# Designing a helical minibinder against RelE

A binder for RelE, the toxin of a bacterial addiction module, has to cover a chemically mixed surface. Aromatic and aliphatic side chains lie among serines, lysines and an arginine, on a patch built from helices and strands. The problem is to shield the greasy groups from water while leaving the polar ones with partners or solvent.

The target sequence is: MYELRYSNQFKRQYKKLRCSGRKRIVNELSAVVSLLAKGAVLPDKYHNHKLTGDLKNCWECHIAPDWLLFYKIYGDIVVLELVAMGSHGNLFK

The starting binder, a 63-residue miniprotein, is: MEEDDDDELMDEFLLLIIEKMIKEAKKNGDANLFFAAFALMFSSPNKEKVAKKVEKILERMEQ

A model of the two together, with the target as the first chain:
């Protein structure tokens, strides 16, 4: 049973993306999330990898060359939480 | 309250995901993917509104 959740940070960043008119990024984001929601292994082009440190079960992938998605998986794929997204410069500023 | 606006925006995003999954499931005959897409509707606090919009998506695909 899959449940999709969104952090407050992700919601703000998605709203900003939607207002920017970047339709290709929105489409790629939705494509990546649909793969994650069905439990698929992401294709190599998305450079998916697990983060280390204090953020348990947090993952990072590239939805586009300069755009990152941070997400968490709970209970082995029962819950997918979208944590953050944005361009590299905006995320690390 | 801005929470309602955020819920509508995120339901829009959720519907984009559900539509992609249903299109793929119909194309490939993947019943498990259909089930996963329907299960995602329960992620919304506005399940009834989302379900009605999913029904409209299915109706459009019958063409």
């Amino acid at each position: 049973m899959y449940e999709l959740r969104y952090s407050n940070q992700f919601k703000r960043q998605y709203k900003k993306l939607r207002c920017s008119g970047r339709k290709r990024i929105v489409n790629e984001l939705s494509a990546v999330v649909s793969l994650l929601a069905k439990g698929a292994v992401l294709p190599d082009k998305y450079h998916n990898h697990k983060l280390t440190g204090d953020l348990k079960n947090c993952w990072e992938c590239h939805i586009a060359p300069d755009w990152l998605l941070f997400y968490k998986i709970y209970g082995d794929i029962v819950v997918l939480e979208l944590v953050a997204m944005g361009s590299h410069g905006n995320l690390f500023k | 309250m801005e929470e309602d606006d955020d819920d509508e925006l995120m339901d829009e995003f959720l519907l984009l995901i559900i539509e992609k999954m249903i299109k793929e499931a119909k194309k490939n005959g993947d019943a498990n993917l259909f089930f996963a897409a329907f299960a995602l509707m329960f992620s919304s606090p506005n399940k009834e509104k989302v379900a009605k919009k999913v029904e409209k998506i299915l109706e459009r695909m019958e063409q």

Every structure here is a computer model, and every effect on binding is predicted from such models rather than measured. Each mutant is compared with the baseline, the best design up to that point.

## The middle of helix 1 and its surroundings

The first mutant combines E24D and L40F. Binder E24, on helix 1, forms a salt bridge with target K38, and L40, on helix 2, rests on target A37. Predicted affinity is about the same, so the baseline stays. The shorter aspartate hardly reaches K38, while F40 spreads over the target's M1 through L4 as well as A37. The effects may cancel, or both may be small.

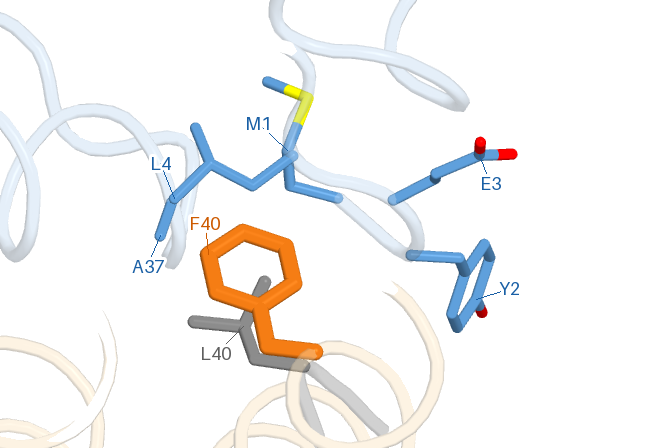
L40F beside target M1, Y2, E3, L4 and A37, with the old side chain gray, the new one orange and target residues blue. Here and below, any dashes link polar atoms that lie close in one sampled model; the description keeps to bonds found in a majority of the models.

Next come F13L and K20N. Binder F13 sits among target Y6, F10, Y14, L29, S30, V33 and L82, and K20 lies across target S30 and A31. The mutant scores level with the baseline and is not kept. Leucine gives up Y6, V33 and L82, and N20 hydrogen-bonds to S30. A smaller hydrophobe seems tolerable in this pocket, at least alongside that asparagine.

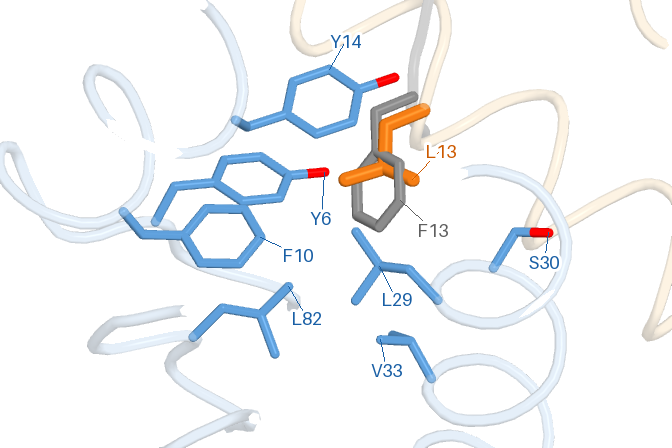
F13L among target Y6, F10, Y14, L29, V33 and L82.

L14W enlarges a binder residue that only grazes target L4 and Y6, and K20R replaces the lysine over target S30 and A31. This pair is predicted to bind more weakly. W14 now presses against L4 and Y6, and R20 hydrogen-bonds to target N27 and S30, but binder F13 loses Y6 and S30. The added bulk may displace the phenylalanine.

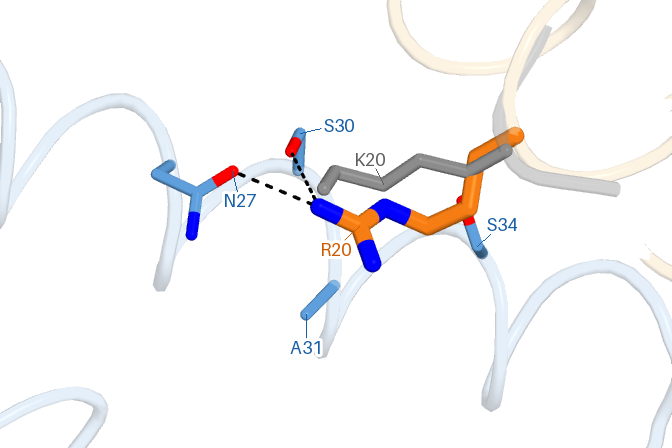
K20R with target N27, S30, A31 and S34.

I17V trims a side chain lying against target S30, V33 and S34, while N32R alters a helix 2 position with no steady target contact. Predicted affinity increases, and both changes enter the baseline. Valine keeps the same neighbours, and R32 stays clear of the target. The contacts do not explain the gain, which cannot be assigned to either change alone.

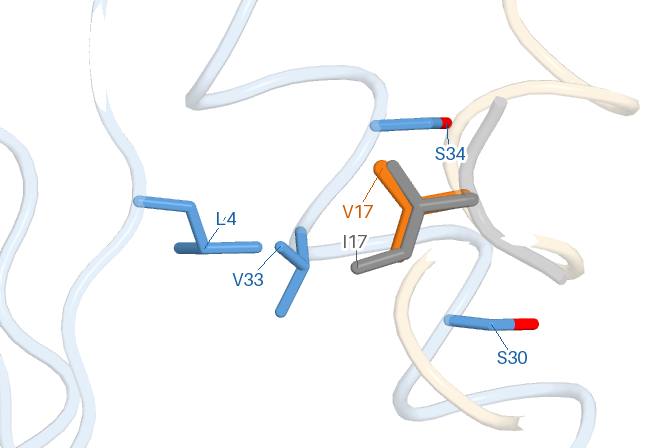
I17V near target L4, S30, V33 and S34.

In this baseline, binder K20 also hydrogen-bonds to target N27, and L40 leans on target E3. Changing them with K20Y and L40I gives a mutant that scores below the baseline. Y20 touches target A31 and S34 without the hydrogen bond, I40 merely brushes target Y2, and the bridge from binder E24 to K38 disappears. The lost polar contacts may contribute.

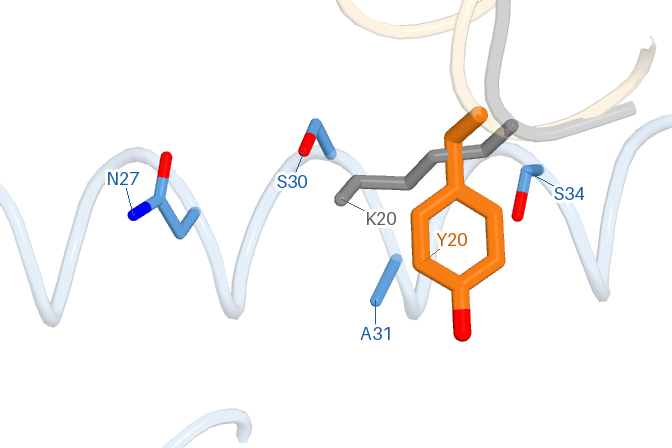
K20Y with target N27, S30, A31 and S34.

## Along the length of helix 1

L9M replaces a leucine nestled against target Y14, K15 and R18, and L16P replaces one that skims target Y14, V26 and S30. The mutant is predicted to bind far more weakly. M9 trades R18 for K11, and distant hydrogen bonds go, including that from binder S43 to the backbone of target L4. Proline, which lacks the amide hydrogen a helix needs, is a likely culprit, though it is not tested alone.

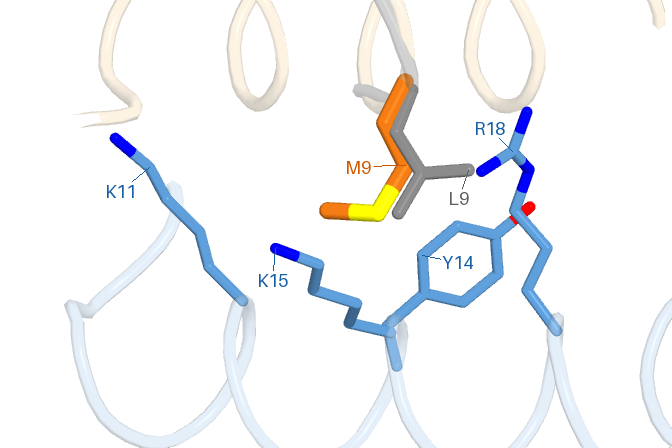
L9M with target K11, Y14, K15 and R18.

V17L and E24W alter the binder valine against target S30, V33 and S34 and the glutamate paired with target K38. Predicted affinity decreases. L17 loses S34, and W24 scarcely meets K38. Leucine branches farther from the backbone than valine or isoleucine and may fit less well, but the tryptophan could equally be responsible.

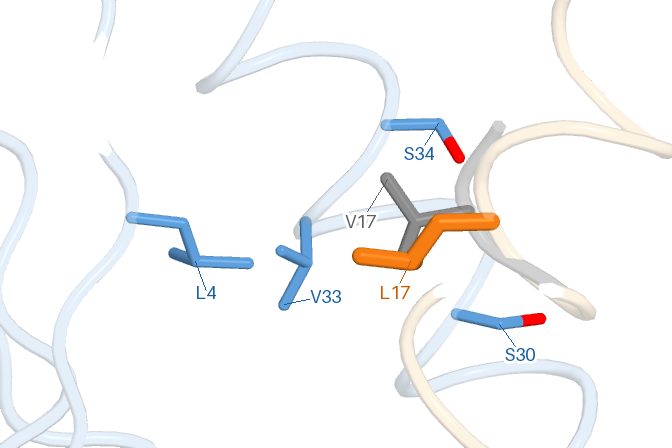
V17L near target L4, S30, V33 and S34.

L9E and F13Q put polar groups in place of the leucine on target Y14, K15 and R18 and the phenylalanine in the neighbouring pocket. The result scores far below the baseline, and the model cannot place the binder reliably. Although glutamate might seem suited to K15 and R18, burying polar groups costs them their water, and the pair probably removes the hydrophobic core of the interface.

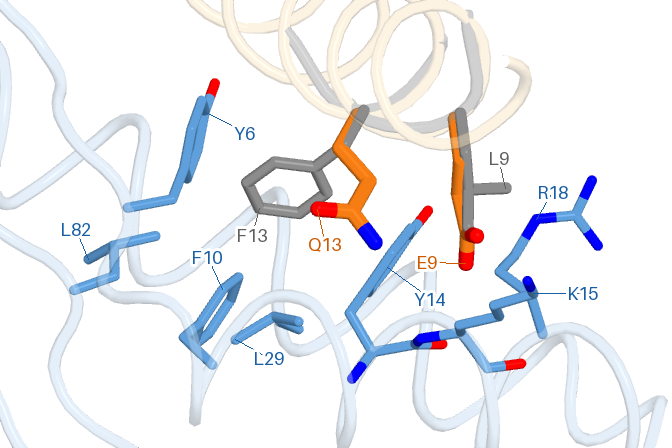
F13Q and L9E, laid onto the earlier design's pose, with target Y6, F10, Y14, K15, R18, L29 and L82.

With F13W and E24Y, larger aromatics replace the same pocket phenylalanine and the partner of target K38. This mutant is predicted to bind much worse. W13 keeps the pocket contacts and adds a hydrogen bond to target S30, but Y24 finds no steady partner and binder K20 lets go of N27. The indole may be too large to seat without shifting the helix, with the tyrosine possibly adding to the cost.

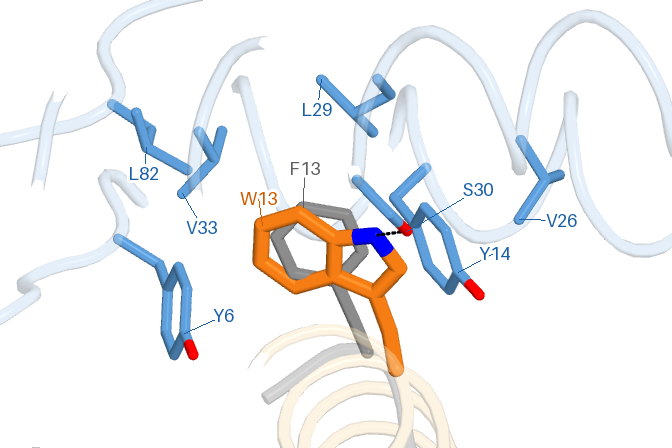
F13W among target Y6, Y14, V26, L29, S30, V33 and L82.

## Charged edges and the central pocket

E12S removes the binder's salt bridge to target R18, and A39R lengthens a helix 2 residue that just reaches target Y2. Predicted affinity is essentially unchanged, and neither change is kept. S12 hydrogen-bonds to R18, and R39 lies against target M1. Water competes for exposed charges, which may be why a neutral partner can stand in here.

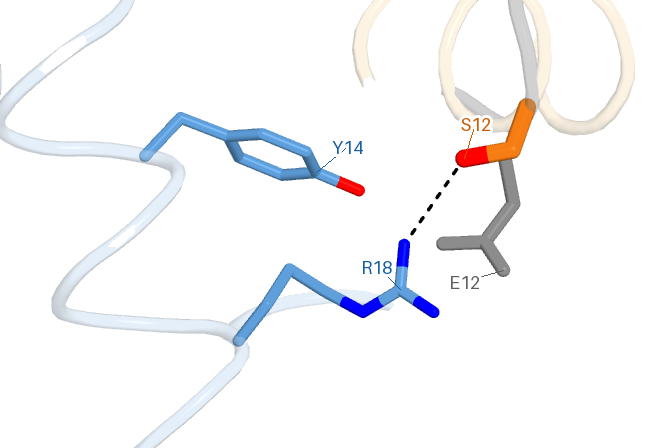
E12S beside target Y14 and R18.

E24W returns, now with L40W, replacing the residues that meet target K38 and E3. The mutant is predicted to bind worse. W24 lies along K38, while W40 covers the target's M1 through L4, V33, A37 and L80 and hydrogen-bonds to the M1 backbone. Binder S43, however, loses its hold on target L4. Broad new contact apparently does not repay the loss of that bond and the salt bridge.

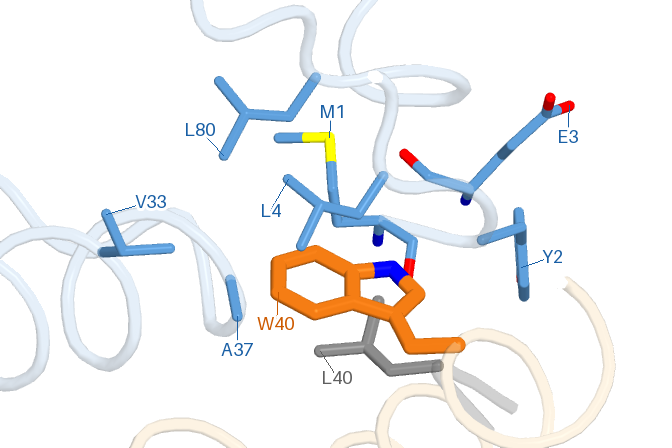
L40W with target M1 through L4, V33, A37 and L80.

F13A and L16A cut the pocket phenylalanine and the leucine near target V26 and S30 down to methyl groups. Predicted affinity decreases sharply, and no dependable binding arrangement emerges. Alanine favors helices, so an emptied pocket is a likelier cause than a broken helix.

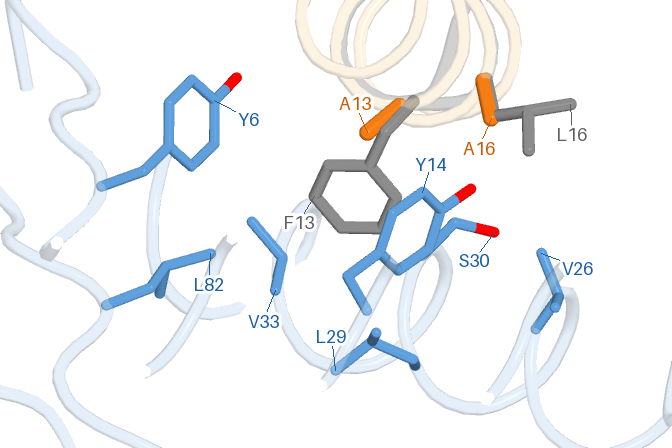
F13A and L16A, laid onto the earlier design's pose, with target Y6, Y14, V26, L29, S30, V33 and L82.

## From the K38 patch to the binder's N terminus

M21L changes a helix 1 residue lying on target S34 and A37, and A36I a helix 2 residue that by now only grazes target M1. The mutant is predicted to bind more tightly and becomes the baseline. L21 keeps S34 and trades A37 for K38, which I36 also touches. Lysine has a long hydrocarbon stem beneath its charge, and the two aliphatic groups plausibly help by covering it.

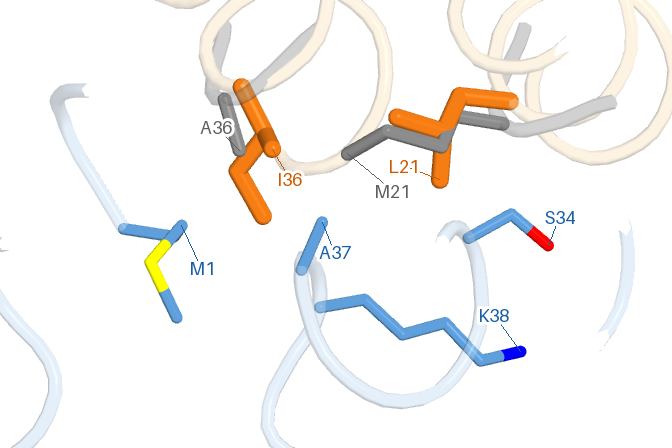
M21L and A36I with target M1, S34, A37 and K38.

L9I and L21F follow, at the leucine against target Y14, K15 and R18 and the one against S34 and K38. Together they score below the baseline. I9 loses R18, while F21 adds A37. Isoleucine's branch near the backbone may limit its reach, or the ring may crowd its site.

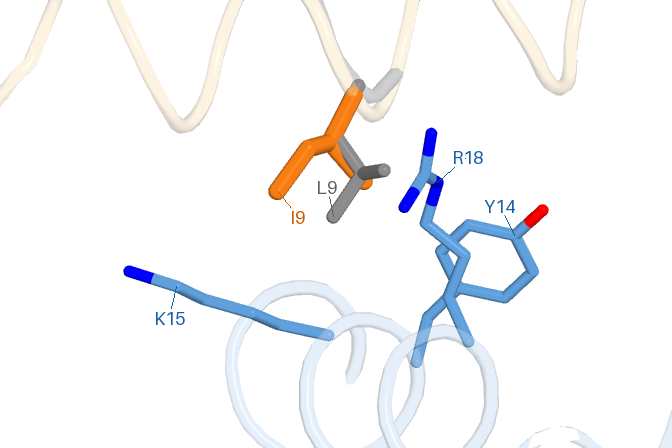
L9I with target Y14, K15 and R18.

D6E extends a binder residue at the fringe of target K15, and L16M replaces a leucine now resting on target S30. The mutant is predicted to bind about as well as the baseline, which stands. E6 makes a salt bridge with target K11, and M16 reaches V26 as well as S30. These peripheral additions appear to be worth little.

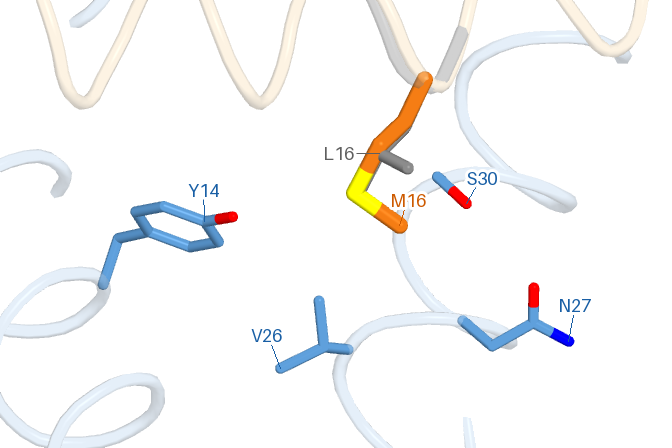
L16M near target Y14, V26, N27 and S30.

M1S, in the binder's opening loop, and E8R, on helix 1, change residues with no steady target contact. The pair scores above the baseline and is carried forward. Neither new side chain engages the target, so the contacts offer no explanation. Arginine might ease repulsion within the binder's acidic N terminus, but that is conjecture.

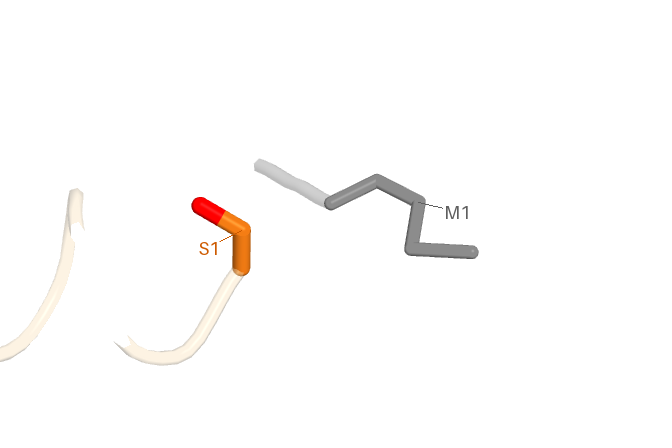
M1S, with no target residue close enough to be drawn.

## The leucines at either end of the site

L9Y puts a ring in place of the leucine on target Y14, K15 and R18, and L33Q makes a helix 2 contact with target K38 polar. Predicted affinity decreases. Y9 keeps those neighbours and adds target C19, and Q33 still touches K38, although binder E24 no longer lies along that lysine. Glutamine may cover its stem less well, or tyrosine may be too bulky.

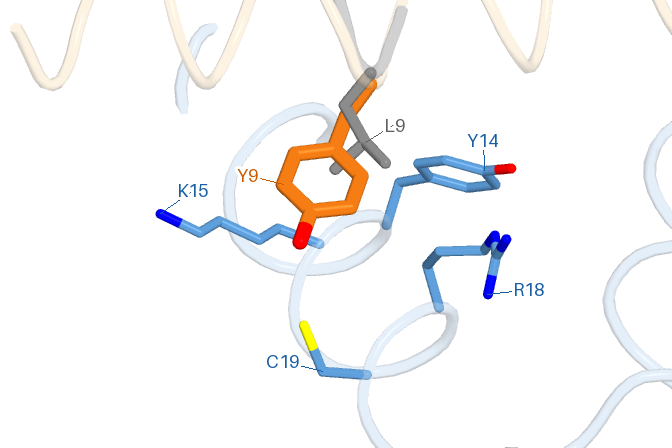
L9Y with target Y14, K15, R18 and C19.

L33F and I36L change two binder residues that both lean on target K38. This mutant is predicted to bind more weakly. Both retain K38, and L36 adds target Y2 and A37, while binder A39 loses Y2. The contacts give no clear reason, though side-chain shape may matter more here than the area touched.

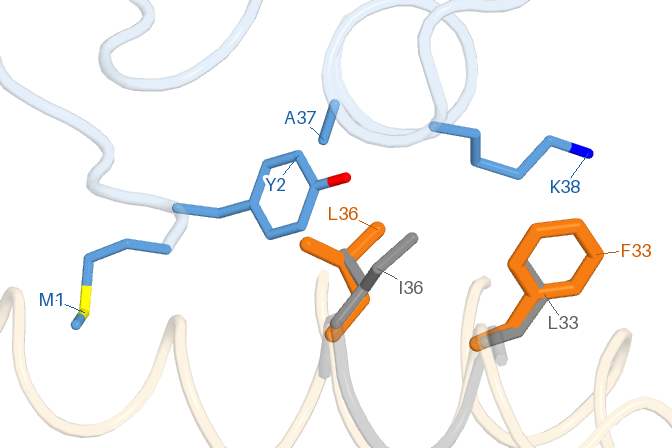
I36L and L33F with target M1, Y2, A37 and K38.

## The whole interface

The best design overall carries M1S, E8R, I17V, M21L, N32R and A36I. It is predicted to bind far more tightly than the starting binder, and its interface is modelled with confidence.

Its sequence is: SEEDDDDRLMDEFLLLVIEKLIKEAKKNGDARLFFIAFALMFSSPNKEKVAKKVEKILERMEQ

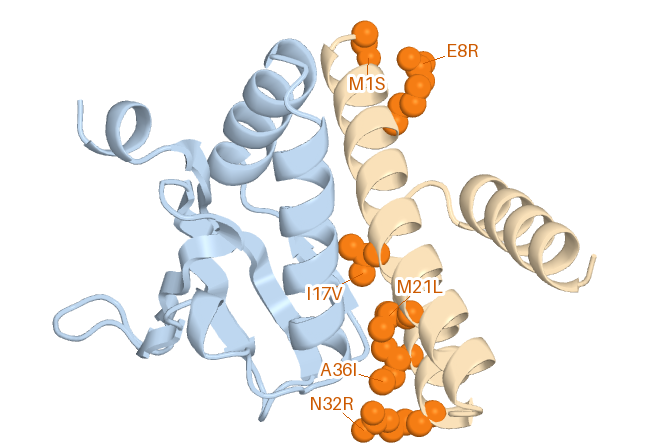
The final complex, with the target pale blue, the binder pale orange and side chains that differ from the start as orange spheres.

The predictions favor a hydrophobic stripe along binder helix 1. Position 13 needs a medium or large hydrophobe for the pocket around target Y6, Y14, L29, V33 and L82: phenylalanine serves, and leucine appears tolerated. Every mutant that replaces L9 scores lower, always with a second change present. Binder M10, never varied, covers target Y6, F10, K11 and Y14, while compact V17 and L21 follow the target helix past V33 and S34.

Around target K38, the models favor aliphatic L33 and I36 with a small acidic residue at binder position 24. The salt bridge itself may be dispensable, since the aspartate mutant holds level. Lysine or asparagine at position 20 and glutamate or serine at 12 meet the target's polar edges, and binder S43 hydrogen-bonds to the backbone of target L4.

The predictions argue against proline within helix 1, against alanine, glutamine or tryptophan at position 13, and against aromatics at 24, though each appears only in paired changes. Above all, they give no reason to add bulk for its own sake, since mutants with large new side chains often gain contacts and still score lower.